Tuning a nanobody against an archaeal FMN reductase-like protein

The starting design is a 116-residue nanobody, modelled against an NADPH-dependent FMN reductase-like domain-containing protein from Archaea. It lies across a helix, a strand and their neighboring segments, touching the target with all three CDR loops and part of its framework.

The target sequence: MSWTLVIGYSGTGKTLEIISKVLEALKNRETPFIYRSPSQVSPSEFIEAKSLILITPTYLDYMPGELKSMFDRLYYDIYRKVDGKPTSIIVTCGEKESGYECLKSILHIAKMLKLKVIDTKVILEDDTPSFQG

The starting nanobody: EVQLVESGGGLVQAGGSLRLSCAASGSTSNILSMGWYRQAPGKQRVVVASITINGITAYSNSVKGRFTISRDNAKNTVYLQMNSLKPEDTAVYYCWLITLNARDYWGQGTQVTVSS

Here is the predicted structure of the unmutated complex.
Amino acid sequence: MSWTLVIGYSGTGKTLEIISKVLEALKNRETPFIYRSPSQVSPSEFIEAKSLILITPTYLDYMPGELKSMFDRLYYDIYRKVDGKPTSIIVTCGEKESGYECLKSILHIAKMLKLKVIDTKVILEDDTPSFQG
Amino acid sequence: EVQLVESGGGLVQAGGSLRLSCAASGSTSNILSMGWYRQAPGKQRVVVASITINGITAYSNSVKGRFTISRDNAKNTVYLQMNSLKPEDTAVYYCWLITLNARDYWGQGTQVTVSS
């Protein structure tokens, strides 16, 4: 049995609240999971995961530098080894337009890796979202 | 706060077995999942096995069929039974857990050395 790999950037309390709700939902669905910050993720964990959930705030209309650094570090080790992997992306933001730009930056890399993006959410920091996992 | 204390590491010949233990103490009421990670010299720390508070287990491909994670329901203690050990299993093994507020905690590690 393989994990859902939850990669969460631990920038702010709002993003942390969303990470916490996702982990609780995975526990309630009895889905095995691991949680890693971007700096902690290894190539084997990324490759072996059954599915991925990326949770990040928006910084400067883009993904945070630590998330980009994760992809830079992992790319050539995971390239062509993660094709079709189910991936959900949750972005938090102060403005929806900025959040969509952050999401777009992540989707570009997901396309290069051929990840199967199955869900995306752009969440304003003052919203109360519901999560389906 | 949660404190994690590992025990059971050591030196063993290939093909042998070890059992690691990790005891969690402190504010343990909100644990979602516990597990074991390992870090070989010069490598990144990687997951070995996990068990949710509901008892659902998962294993890395490199240890499936050889390692078994289990949990003592009464004591917030997690065990890793490691059988058929290989030199590639040589690493520092870290206990890990995560709580409801997405806060994770790490033990200080226990050395496992498998000689050929």

Every structure and outcome here is computed, not measured in a lab. Numbering runs sequentially along each chain and follows no antibody scheme.

The binder's L32 and I98 meet a hydrophobic patch around target L23 and F33, while CDR2 covers target W3, K27, E30 and P32. In the framework, Q44 hydrogen-bonds to the target backbone from S39 to V41, and V47 rests against target W3, I34 and E45. Each mutant is built on the running best and compared with it.

The first mutant carries L100Y, in CDR3. All told, this variant is predicted to bind the target far more strongly. The leucine lies against target E24 and hydrogen-bonds through its backbone to target S20. Tyrosine keeps both contacts and also reaches target K27 with a hydrogen bond, so a polar tip plausibly suits this charged stretch of helix. Binder S50 and T52 gain contacts too, while V47 and A58 each shed one. L100Y becomes the running best.

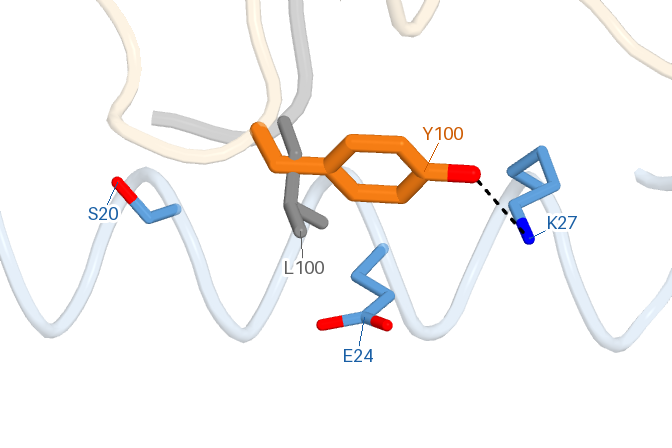
L100Y beside target S20, E24 and K27, with the old side chain gray, the new one orange and target residues blue. Dashes in these pictures mark polar contacts in a single prediction; the description keeps to bonds found in a majority of the models.

Looking at I98G, also in CDR3, the predicted binding verdict is strongly unfavorable. Isoleucine sits against target L23 and Y35, and with glycine the nanobody cannot be placed reliably. Removing the side chain probably leaves that hydrophobic patch uncovered and loosens the loop. I98 stays.

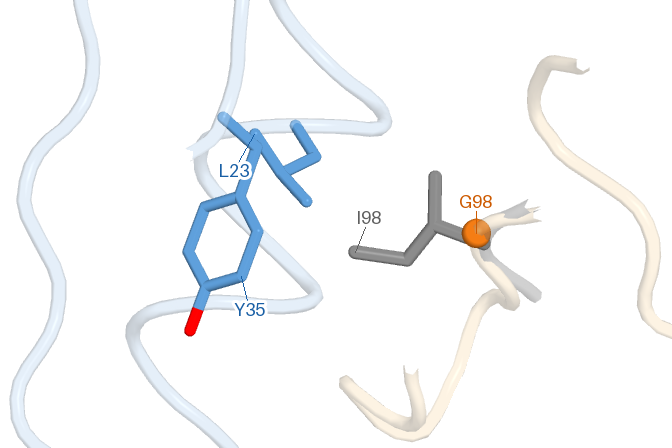
I98G laid onto the earlier pose, with target L23 and Y35.

Next is S33N, in CDR1. My guess from the prediction is that it strengthens binding. Serine only grazes the target's F33, whereas asparagine presses against it and hydrogen-bonds to its backbone. The longer amide seems to have the reach for this strand. Elsewhere, binder V47 and A58 recover their lost contacts, while L32, S50 and T52 each give one up. S33N joins L100Y in the running best.

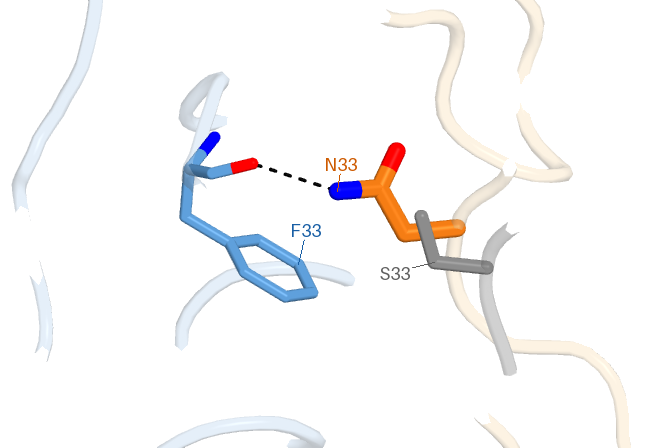
The binder's S33N beside target F33.

Against the target, N33I makes for a much worse predicted binder. Isoleucine's side chain cannot make asparagine's hydrogen bond to the backbone of target F33, and no dependable pose emerges. Serine manages without that bond, though, so isoleucine's branched, nonpolar bulk is probably part of the trouble. N33 is kept.

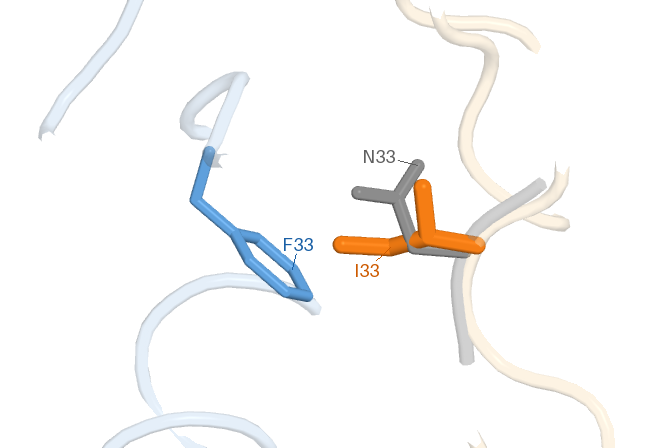
The binder's N33I laid onto the earlier pose, with target F33.

A58L enlarges a residue in CDR2. All told, this variant is expected to bind far more weakly. Alanine's methyl group nestles against target S2, W3 and P32, and with leucine the arrangement of the complex becomes uncertain. The likely reason is a lack of room for three more carbons, and alanine stays.

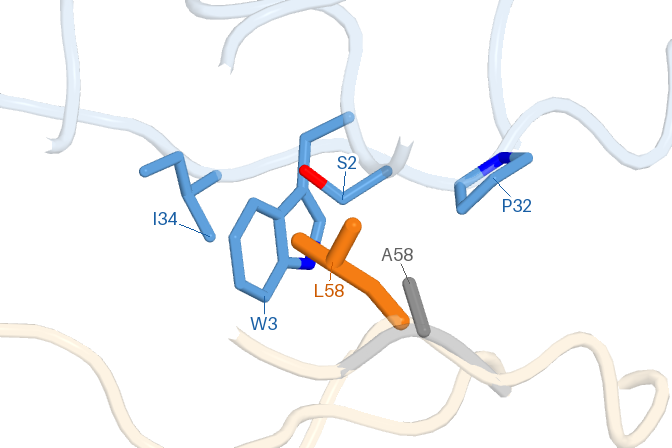
A58L laid onto the earlier pose, among target S2, W3, P32 and I34.

Looking at Y100Q, back in CDR3, the computed verdict is roughly neutral. In the current model, tyrosine touches target E24 and keeps its backbone bond to target S20, while glutamine only brushes both. The aromatic ring therefore looks dispensable, and what the two residues may share over leucine is a polar end. The running best keeps Y100.

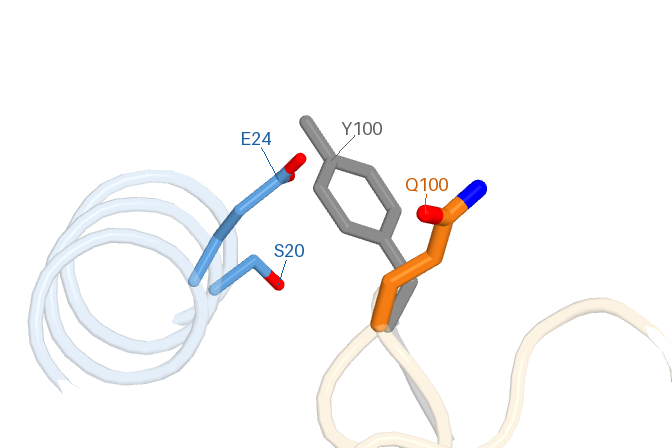
Y100Q beside target S20 and E24.

My guess from the model is that T57A, in CDR2, leaves binding about unchanged. Threonine hardly reaches target P32, and alanine makes only glancing contact with target M1. This side chain appears to do little at the interface, and the substitution is not carried forward.

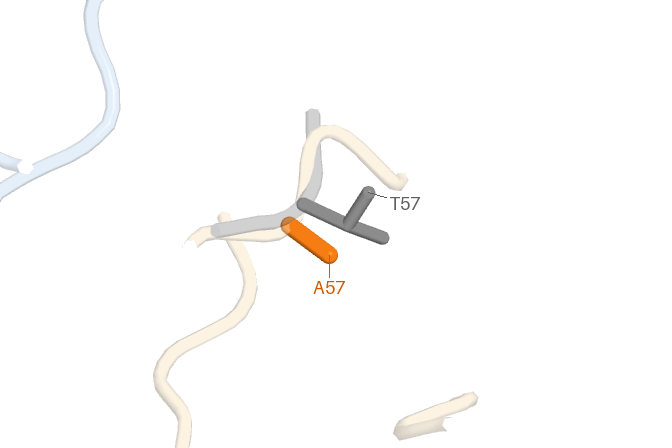
T57A, with no target residue close enough to draw.

The next mutant pairs L32F in CDR1 with I53V in CDR2. Against the target, the pair makes for a far worse predicted binder. Phenylalanine keeps leucine's contacts with target L23 and K27 and trades target E24 for F33. Valine touches target K27 just as isoleucine does, although binder N54 loses touch with it. These modest shifts do not explain so large a drop, and neither substitution can be singled out. Both are dropped.

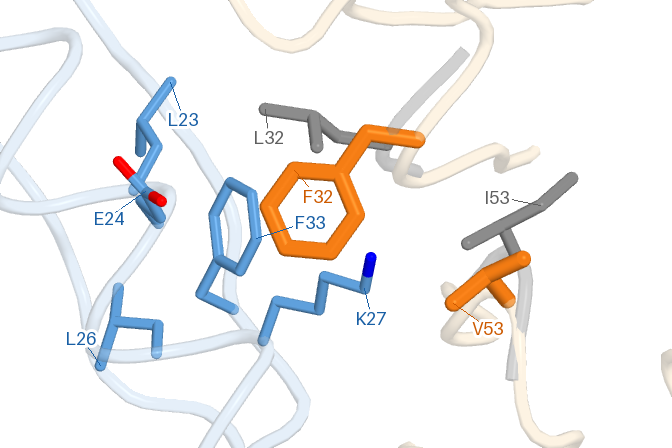
L32F and I53V with target L23, E24, L26, K27 and F33.

L32Q in CDR1 comes with N54E in CDR2. All told, this variant is predicted to bind much more weakly. Beforehand, leucine lies against target L23, E24 and K27, and asparagine against target K27. Afterward there is no trustworthy pose to inspect. Glutamine may cover the hydrophobic patch poorly, or glutamate may be repelled by the target's nearby E30, but the pair cannot separate these ideas. Neither is kept.

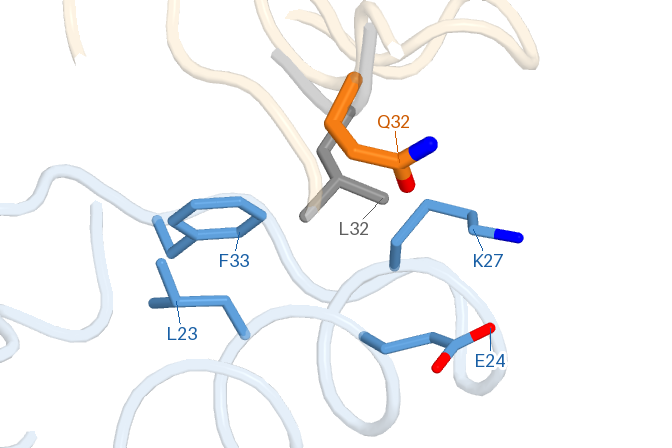
L32Q laid onto the earlier pose, with target L23, E24, K27 and F33.

Looking at S50R, in CDR2, the modelled verdict is heavily unfavorable. The small serine hydrogen-bonds to target W3, while the arginine variant finds no convincing placement. A long, charged side chain is probably too much to fit where the two proteins come so close. S50 remains.

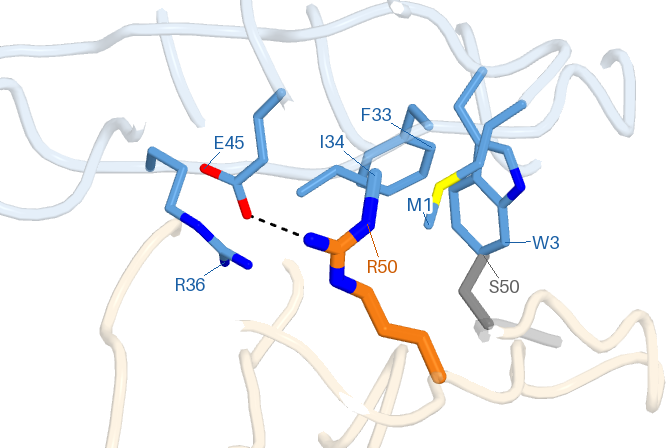
S50R with target M1, W3, F33, I34, R36 and E45.

My guess from the computation is that I98W, in CDR3, weakens binding greatly. Isoleucine here fits against target L23, F33 and Y35, and tryptophan leaves the pose unresolved. Taken with the glycine result, this suggests that the patch needs a hydrophobic group of moderate size. I98 stays again.

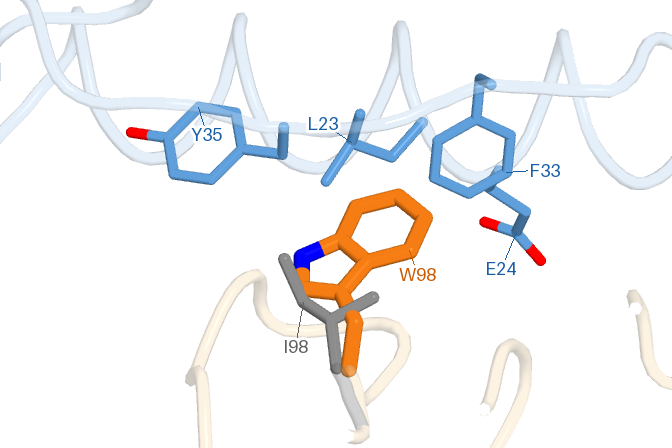
I98W laid onto the earlier pose, with target L23, E24, F33 and Y35.

Another mutant combines N33T in CDR1 with I56S in CDR2. Against the target, it is predicted to be a far worse binder. In the running best, asparagine bonds to the backbone of target F33, and isoleucine leans on target E30 and P32. The mutant gives no reliable contacts to compare. Threonine is short and branched, which may spoil the fit to the strand, but this pair alone cannot assign blame. The running best is unchanged.

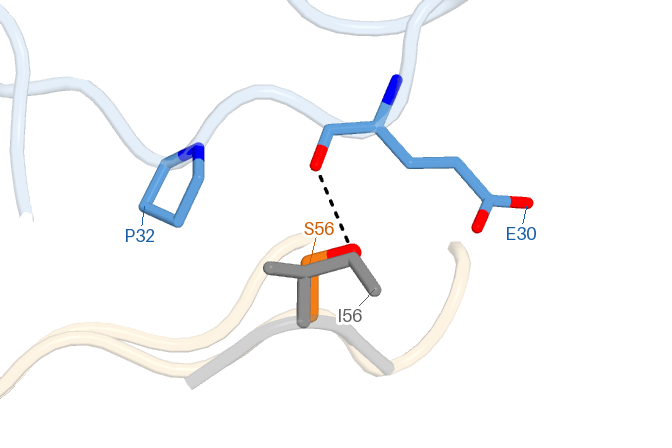
I56S beside target E30 and P32.

I56S is then paired with N101G, in CDR3. All told, this variant is predicted to bind more strongly. Serine keeps the contact with target P32 and replaces isoleucine's packing on target E30 with a hydrogen bond to that residue's backbone. Where asparagine only skims target L16 and S20, glycine makes a backbone hydrogen bond to S20, perhaps because it lets the loop bend closer. Binder S50 and T52 also engage target F33.

The credit cannot be divided, and both substitutions enter the running best. Since S56 is acceptable here, N33T becomes the likelier culprit in the previous mutant.

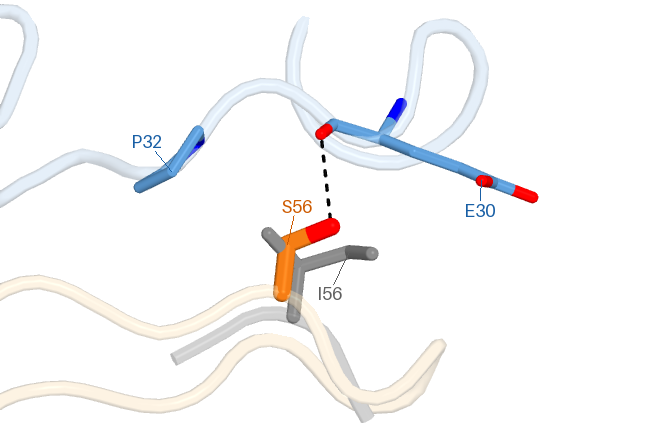
I56S in this mutant, with target E30 and P32.

Looking at S50R together with S56D, both in CDR2, the predicted verdict is sharply unfavorable. The two serines hydrogen-bond to the target backbone, at F33 and E30 respectively, and their replacements yield no settled pose. Aspartate might be repelled by target E30, but S50R already fares very badly alone, so this says little about S56D. Both serines stay.

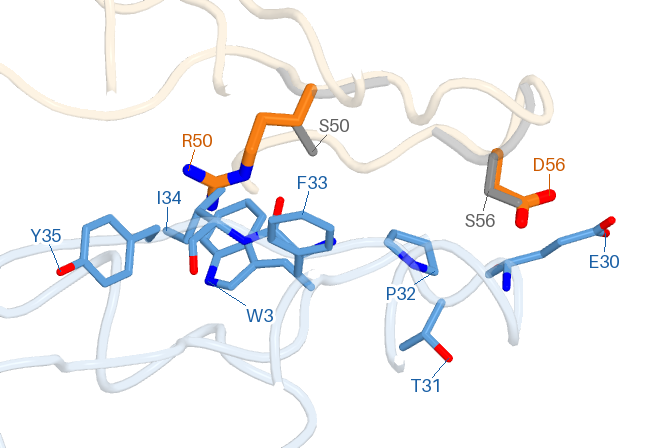
S56D and S50R laid onto the earlier pose, with target W3 and E30 through Y35.

My guess from the prediction is that N54Y with T57E, also in CDR2, weakens binding by a wide margin. Asparagine now rests on target E30, and threonine lightly touches target M1 and P32. Where the mutant would sit is unclear. Tyrosine's bulk or glutamate's charge could be responsible, and neither is carried forward.

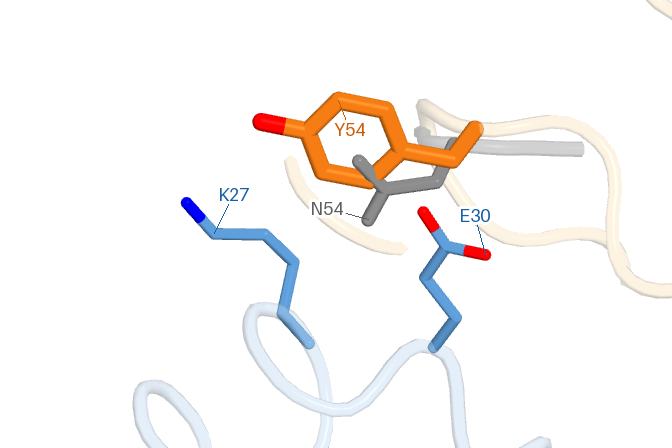
N54Y laid onto the earlier pose, with target K27 and E30.

Against the target, N54S makes for an essentially unchanged binder in the model. Serine contacts target E30 just as asparagine does, suggesting that either small polar residue serves at this CDR2 position. The running best keeps N54.

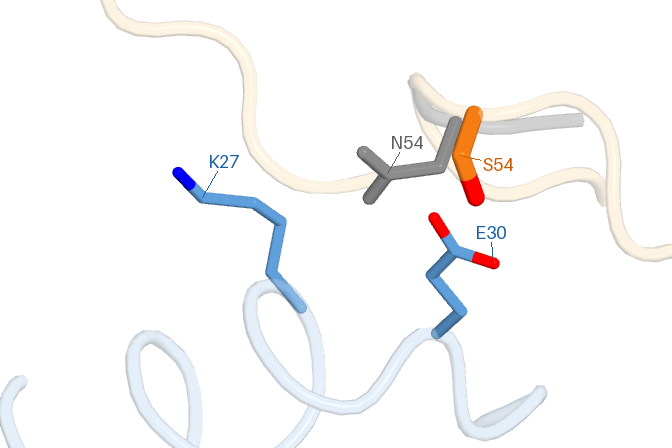
N54S beside target K27 and E30.

The best design overall carries S33N, I56S, L100Y and N101G. It is predicted to bind far better than the start, and its interface is modelled with confidence.

The final sequence: EVQLVESGGGLVQAGGSLRLSCAASGSTSNILNMGWYRQAPGKQRVVVASITINGSTAYSNSVKGRFTISRDNAKNTVYLQMNSLKPEDTAVYYCWLITYGARDYWGQGTQVTVSS

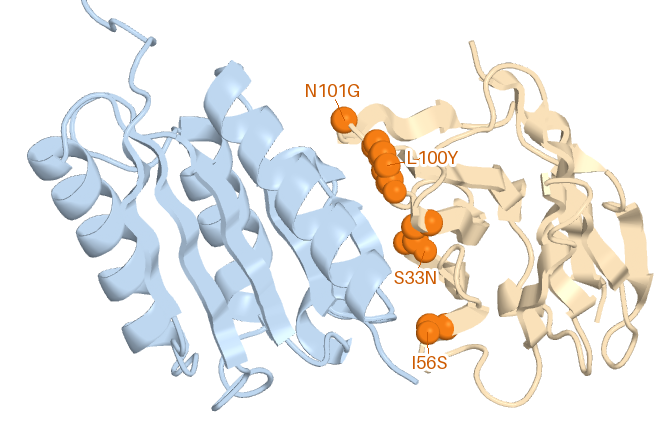
The whole final complex, with the target pale blue, the binder pale orange and side chains that differ from the start as orange spheres.

The predictions favor a binder that covers the target's L23, F33 and Y35 with medium-sized aliphatic side chains. The evidence is clearest for binder I98, and weaker for L32, which changes only in pairs. Around that patch they favor compact polar residues that bond to the target backbone: binder N33 and S50 to target F33, and binder S56 to target E30. Along the helix, they favor tyrosine or glutamine at binder position 100, and glycine at 101, at least alongside S56. Framework residues Y37, Q44, R45, V47, S60 and N61 touch the target in both the starting and final models, though no mutant tests them.

Binder position 54 tolerates serine, and 57 tolerates alanine. What the predictions discourage is added bulk at binder positions 50, 58 and 98, removal of the side chain at 98, and isoleucine, or probably threonine, at 33.